User: Which surface of the target does this antibody Fv cover? The target is an actinomycete RNA polymerase sigma-70 factor of the sigma-E family.

Target: MTLNWDSEFTQLYDRCNESMRFTAFLMCGNWHEAEDVLQSAFLKLYLAGPKLTDHSGIEGYLQQILVRTFIAERRRVRWRREKLTDALPDSLFVAPGAEDGLVVWEALSSMPARQRAVLVLRYWNDLSVEDVATALGCSTGTVKSQSSKGLQTLRHKLGPEFDPSRLGT

Starting Fv: VH: QVQLVQSGAEVKKPGASVKVSCKASGYTFTSYYIHWVRQAPGQGLEWMGRINPSNGNTKYAPRLQDRVTMTRDTSTSTVYMELSSLRSEDTAVYYCARVPKQILSREEVWGQGTTVTVSS VL: DVVMTQSPLSLPVTLGQPASISCKSSQSVFMLPVFPALNWFQQRPGQSPRRLIYKASDRDSGVPDRFSGSGSGTDFTLKISRVEAEDVGVYYCMQSVYIPFTFGQGTRLEIK

Co-folded model of the target and the binder:
């Protein structure tokens, strides 16, 4: 049974918003920008939905919109240097013994935006090199080089034993 | 409604292989990981690995990685787990589970389990 | 591998009374951005496992509010505020940060 677009969109939002918000946060480095990018991506999807003839890949399409929105914003902001925040959202629980997570977060926050997006998409969202290239609108060679540079930064901060393939995401 | 239906029970001899299927319905097959977990009689749960149905990427438990292969067929919304060089300690119930790709999402769903018995 | 240690392994409880299960990990199980990837599962007799809790404290869909999770770092707790007959089964914690994902030994909850 096919629901109307408003109902389908609401169900998609309920299913995806929390995970997409964290993906945006990992890329943006602060919650205000992450919320802006997320809201823009959902709005763009909402407006595009009636024109789509096939909704079977709609979550992937949303992710693509999210990433491209982020990259576009970072290209604009790059002229003024990227601003970092050390503030975690009140809704995230930061507990004793979380020091490794904070170091990884700091390393991600210090990376150039494209490099950070490549790592998030490759290792948090488990996209192939080809899928990341499609999402970012760049070559697979660029994805590989950005991934290599990002991993080098993480190894520097976390030590040579860090292996992103051990992460279960 | 979301459903994972697994293939029927198997009896195998040591050294053989088993291939268990897990057919998904009621949701977008490529939007979730499928994990495999097994449970030997009277024992706890052991994670075996998972597959990303959208691209076929897999991650396996290191102690099983030489013997386990996970594949999927997007046209039938079915995942397969094949375990080779079977031993008696591989006797277990094998479960598939649909798990959100990010742990921030709700609604983990499990198949009914497939009993695999390895005996001489 | 991250070792998950549960206690107690056997937990007889009187109906209507609270129950508490401890889970300790051999290392921190935080996922970026700094939230615990600690899960609790229930397996009733003869059934498939069912996830109760994820992110250490968030209830999965359809899980009654008498179940609550807490903890951080390496120490985690599942609480049942008032045990009901349907709660009989084995409870497992699991970390989902590092491959392989690992379960605790299980805690068998019984009505005494």
């Amino acid at each position: 049974m096919t629901l109307n677009w408003d109902s389908e969109f609401t169900q998609l939002y309920d299913r995806c918003n929390e995970s997409m918000r964290f993906t945006a946060f990992l890329m943006c480095g602060n919650w205000h920008e992450a919320e802006d990018v997320l809201q823009s991506a959902f709005l763009k999807l909402y407006l595009a939905g009636p024109k789509l003839t096939d909704h079977s890949g709609i979550e992937g399409y949303l992710q693509q919109i999210l990433v491209r929105t982020f990259i576009a914003e970072r290209r604009r902001v790059r002229w003024r240097r990227e601003k970092l925040t050390d503030a975690l959202p009140d809704s995230l629980f930061v507990a004793p013994g979380a020091e490794d997570g904070l170091v990884v977060w700091e390393a991600l926050s210090s990376m150039p935006a494209r490099q950070r997006a490549v790592l998030v998409l490759r290792y948090w969202n488990d996209l192939s090199v080809e899928d990341v290239a499609t999402a970012l609108g760049c070559s697979t060679g660029t994805v590989k080089s950005q991934s290599s540079k990002g991993l080098q930064t993480l190894r520097h901060k976390l030590g040579p034993e860090f292996d992103p393939s051990r992460l279960g995401t | 409604q979301v459903q994972l239906v697994q293939s029927g029970a198997e009896v195998k001899k040591p050294g053989a292989s088993v291939k268990v299927s897990c057919k998904a319905s009621g949701y977008t097959f490529t939007s979730y990981y499928i994990h495999w977990v097994r449970q030997a009689p009277g024992q706890g749960l052991e994670w075996m690995g998972r597959i990303n149905p959208s691209n076929g990427n897999t991650k396996y438990a290191p102690r099983l990685q030489d013997r386990v292969t996970m594949t999927r067929d997007t046209s039938t919304s079915t995942v397969y787990m094949e375990l080779s060089s079977l031993r008696s300690e591989d006797t277990a119930v094998y479960y598939c589970a649909r798990v959100p790709k990010q742990i921030l999402s709700r609604e983990e769903v499990w198949g009914q389990g497939t009993t695999v018995t390895v005996s001489s | 591998d991250v070792v998950m240690t549960q206690s107690p392994l056997s937990l007889p409880v009187t109906l209507g009374q609270p129950a508490s299960i401890s889970c300790k990990s051999s290392q921190s199980v935080f996922m970026l951005p700094v939230f615990p990837a600690l899960n609790w599962f229930q397996q009733r007799p003869g059934q498939s496992p069912r996830r109760l809790i994820y992110k250490a404290s968030d209830r999965d869909s359809g899980v009654p509010d008498r179940f609550s999770g807490s903890g951080s770092g390496t120490d985690f707790t599942l609480k049942i505020s008032r045990v009901e007959a349907e709660d009989v089964g084995v409870y497992y914690c699991m970390q989902s940060v590092y491959i392989p994902f690992t379960f605790g030994q299980g805690t068998r909850l019984e009505i005494k």

Advisor: It covers a hydrophobic helical patch, nearby acidic residues and loops, and the C-terminal tail. All structures and binding effects here are computed and would need confirming by experiment. H: and L: mark the heavy and light chains, numbered sequentially; target residues have no prefix. The template is the best design so far.

User: H:Ser31 hydrogen-bonds to Glu59. Would the H:Ser31 to Lys mutant be predicted to bind more weakly than the template, or more strongly?

Advisor: More weakly, as modelled. No reliable pose emerges. Lysine could complement the glutamate's charge, but may be too long here.

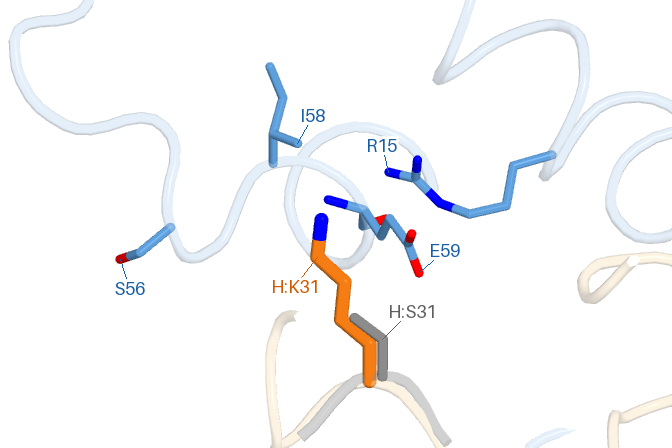
H:Ser31 (gray) to Lys (orange), overlaid on the template's pose, with target residues including Arg15 and Glu59 in blue. Only one of the repeated predictions is pictured each time, with dashes for its possible hydrogen bonds; the text follows the consensus of the predictions, so the two can differ.

User: L:Ile99 lies against Arg166 and Gly168, with a backbone-to-backbone hydrogen bond to Arg166. Is L:Ile99 to Phe expected to bind worse?

Advisor: Yes, it is predicted to, and its placement is uncertain. The ring may crowd that backbone pairing.

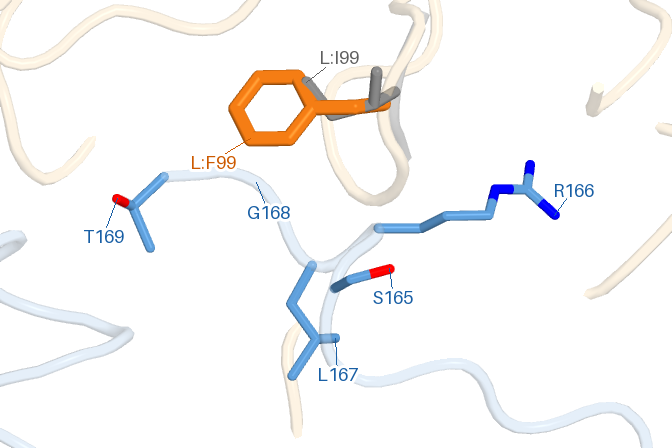
L:Ile99 to Phe, beside target residues Ser165 through Thr169.

User: H:Tyr33 hydrogen-bonds to Thr169's backbone. I'm deciding whether to order H:Tyr33 to Leu. Is its computed binding better or worse?

Advisor: Worse; predicted binding drops, with no dependable pose. This polar spot may suit a purely aliphatic side chain poorly.

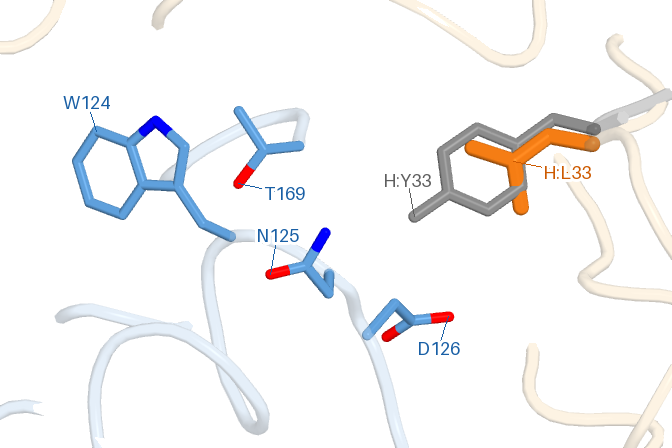
H:Tyr33 to Leu, overlaid on the template's pose near Asp126 and Thr169.

User: L:Phe101 rests on Gly168. Would L:Phe101 to Thr hurt modelled binding?

Advisor: Yes, it's predicted to hurt. The new contacts are unclear, but threonine is probably too short to cover glycine's exposed backbone.

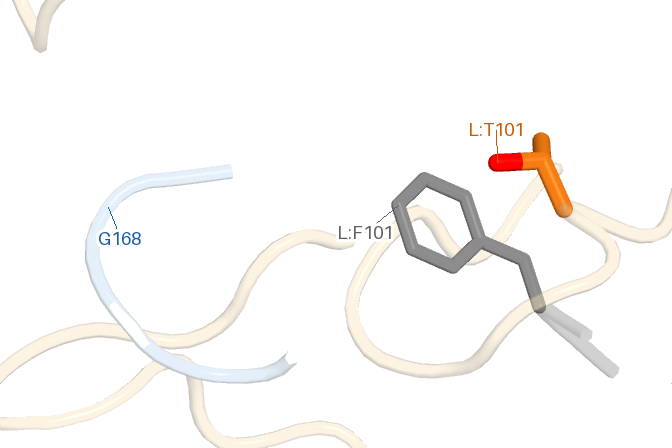
L:Phe101 to Thr, beside Gly168.

User: L:Val97 pairs backbones with Gly168, as L:Ile99 does with Arg166. Suppose L:Val97 to Met and L:Ile99 to Tyr were present. Would the prediction be a poorer binder?

Advisor: Yes, a poorer one is expected, without a settled pose. Added bulk may disturb the tail, though the two effects cannot be separated.

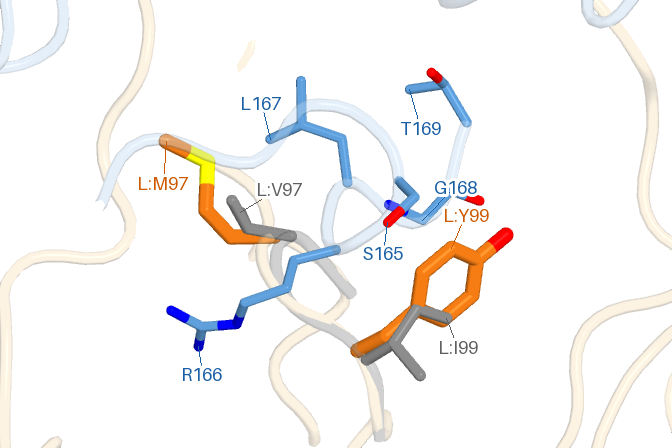
L:Val97 to Met and L:Ile99 to Tyr, overlaid on the template's pose beside Ser165 through Thr169.

User: H:Arg50 forms a salt bridge with Asp126 and hydrogen-bonds to Thr169's backbone. Would H:Arg50 to Asp make computed binding weaker or stronger?

Advisor: Weaker, by prediction. The mutant cannot be placed reliably; presumably two aspartates repel where opposite charges attracted. The starting design remains the template.

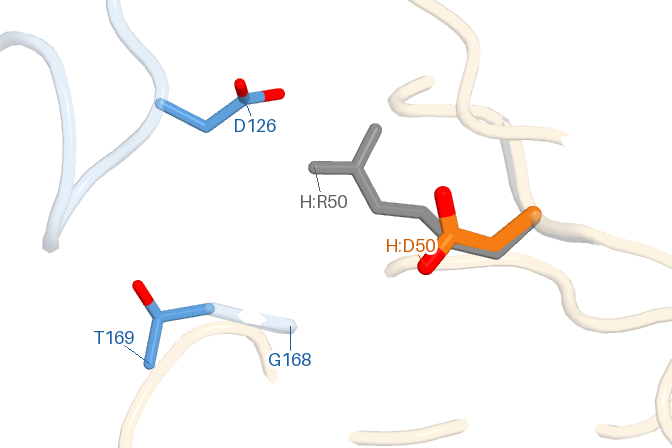
H:Arg50 to Asp, overlaid on the template's pose near Asp126 and Thr169.

User: H:Glu107 has no consistent target contact. Is H:Glu107 to Asp expected to bind worse?

Advisor: No, it is predicted to bind far better, and becomes the template. Aspartate has no consistent contact either, so contacts don't explain the gain. The shorter acid might favor a useful CDR-H3 shape.

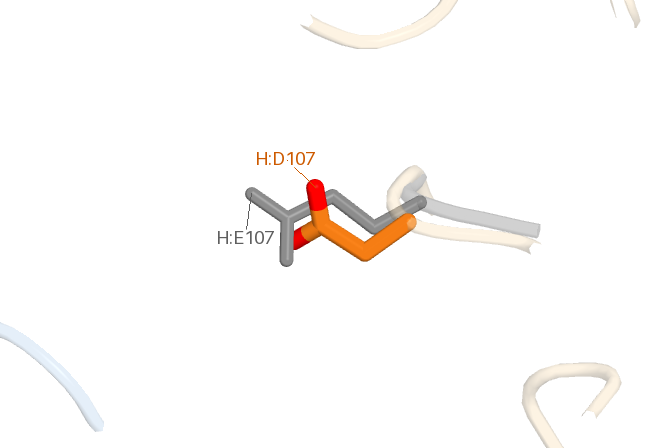
H:Glu107 to Asp, with no target residue close enough to draw.

User: In this template, H:Leu104 sits against Glu18 and Phe22. Would H:Leu104 to Ser hurt?

Advisor: Yes, modelled binding falls. Serine only grazes Ser19. Lost hydrophobic packing probably outweighs new contacts of L:Pro33 with Leu88 and L:Ile99 with Leu167.

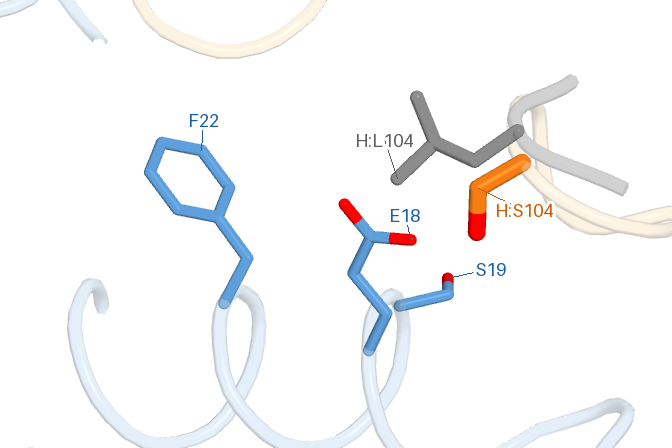
H:Leu104 to Ser, near Glu18, Ser19 and Phe22.

User: L:Ile99 still holds Arg166 and Gly168. With L:Ile99 to Gln, would a poorer binder be expected?

Advisor: Yes, a far poorer one is predicted, with no trustworthy pose. Together with the aromatic substitutions, this suggests the tail prefers a compact, branched hydrophobe here.

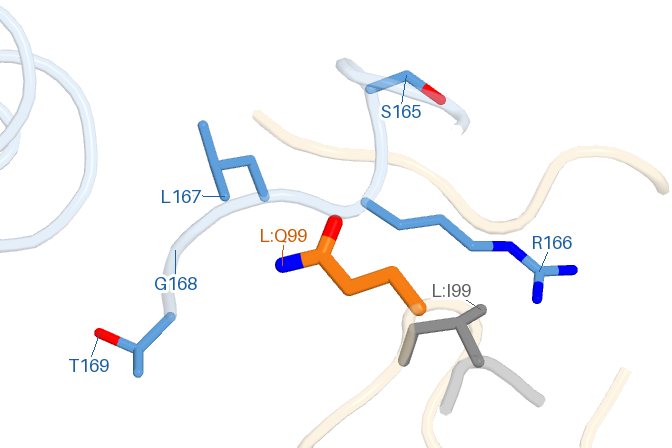
L:Ile99 to Gln, beside Ser165 through Thr169.

User: L:Ser28 just brushes Gly97. Would L:Ser28 to Leu be expected to bind more weakly or more strongly?

Advisor: Far more weakly, the prediction says. Its position is unresolved, but leucine may be too bulky beside this target loop.

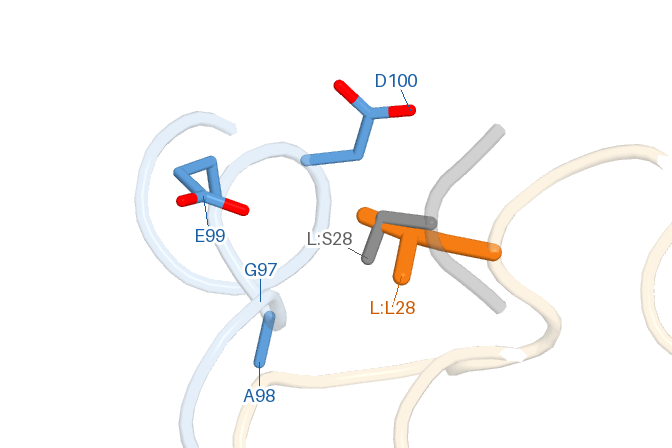
L:Ser28 to Leu, beside Gly97 through Asp100.

User: H:Thr28 makes no lasting target contact. Is H:Thr28 to Ile predicted to bind worse?

Advisor: No, better binding is expected, and it joins H:Asp107 in the template. Isoleucine lightly touches Arg15, while H:Tyr33 loses its hydrogen bond to Thr169 and H:Gln102 its packing against Ser19. These changes don't readily explain the gain.

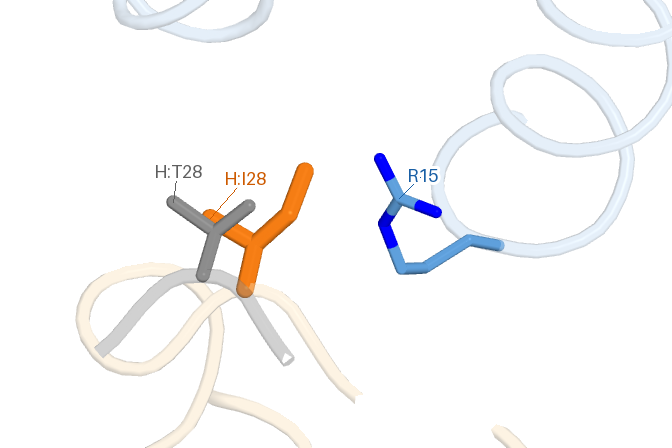
H:Thr28 to Ile, near Arg15.

User: H:Tyr33 now leans on Thr169, and H:Ile103 has no regular contact. If I order H:Tyr33 to His with H:Ile103 to Asn, is the expected binding better or worse?

Advisor: Far better by prediction, so both enter the template. Histidine skims Asp126 and Thr169, and asparagine has no regular contact. H:Lys59 gains hydrogen bonds to Thr169 and Ser165's backbone, H:Lys101 gains a salt bridge with Glu59, and L:Pro33 leaves Leu92. The new polar contacts may account for the improvement, but neither substitution can be credited alone.

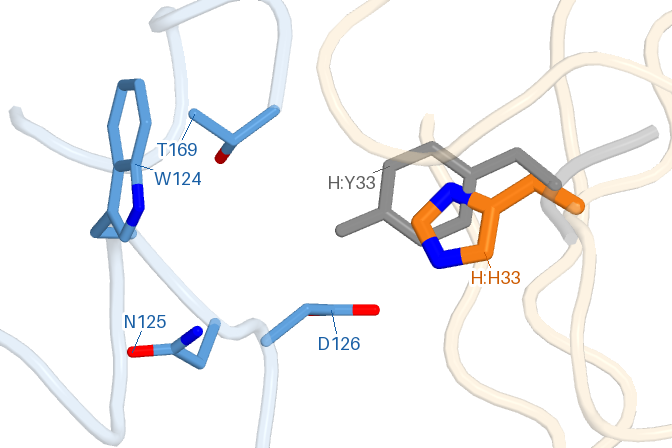
H:Tyr33 to His, near Asp126 and Thr169.

User: H:Asn55 hydrogen-bonds to Asp126's backbone. H:Gln102 hydrogen-bonds to Ser19 and Trp124's backbone, and lies against Trp124 and Thr169. Would H:Asn55 to His with H:Gln102 to Leu hurt?

Advisor: Yes, it's predicted to hurt badly. Histidine keeps the backbone bond and meets Leu127 and Ser128; leucine contacts Gln63, Trp124 and Asn125. The pose shifts, bringing CDR-H1 to Ser56, Gly57 and Tyr61 at the cost of contacts with Arg15 and Glu59. Losing glutamine's hydrogen bonds may contribute, though either substitution could be responsible.

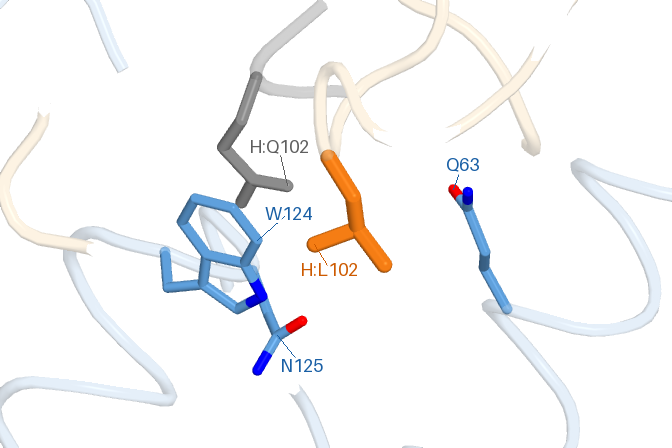
H:Gln102 to Leu near Gln63, Trp124 and Asn125, with the template overlaid on the new pose.

User: H:Tyr32 rests against Arg15. Suppose H:Tyr32 to Phe came with H:Gln102 to Tyr, replacing that same glutamine. Would a poorer binder be predicted?

Advisor: Yes, much poorer as modelled. Phenylalanine loses hold of Arg15. Tyrosine packs against and hydrogen-bonds with Trp124 and Asn125, but misses Ser19 and Thr169. H:Lys59 also loses its bonds to Ser165 and Thr169, and H:Ser105 its bond to Arg15. The pair seems to disrupt a wider polar network.

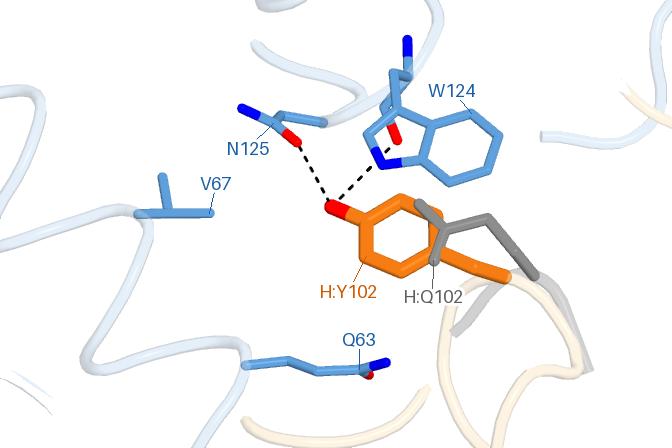
H:Gln102 to Tyr near Trp124 and Asn125, with the template overlaid on the new pose.

User: Which design comes out best?

Advisor: The one carrying H:Thr28 to Ile, H:Tyr33 to His, H:Ile103 to Asn and H:Glu107 to Asp. It is predicted to bind far better than the start, with a confidently modelled interface.

Final Fv: VH: QVQLVQSGAEVKKPGASVKVSCKASGYIFTSYHIHWVRQAPGQGLEWMGRINPSNGNTKYAPRLQDRVTMTRDTSTSTVYMELSSLRSEDTAVYYCARVPKQNLSRDEVWGQGTTVTVSS VL: DVVMTQSPLSLPVTLGQPASISCKSSQSVFMLPVFPALNWFQQRPGQSPRRLIYKASDRDSGVPDRFSGSGSGTDFTLKISRVEAEDVGVYYCMQSVYIPFTFGQGTRLEIK

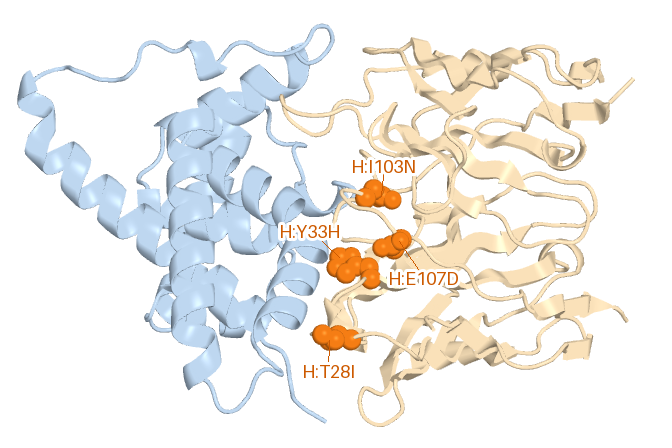
The final complex, with the target pale blue, the binder pale orange and substituted side chains as orange spheres.

User: What does this target want from a binder?

Advisor: The predictions favor holding its tail through backbone pairing at L:Val97 and L:Ile99, with a branched hydrophobe at the latter and a ring at L:Phe101. H:Leu104 and the hydrophobic CDR-L1 residues cover the patch around Phe22 and Trp124. Positive charges meet the acids: H:Arg50 at Asp126, H:Lys101 at Glu59 and L:Lys55 at Glu18. H:Gln102 and H:Lys59 supply hydrogen bonds.

The predictions also favor keeping H:Asp107, H:Ile28 and the H:His33 and H:Asn103 pair, despite little direct contact. They disfavor long or bulky replacements for H:Ser31 and L:Ser28, an acid facing Asp126, small polar residues in place of H:Leu104 or L:Phe101, and probably replacing H:Gln102, though that evidence comes only from double mutants.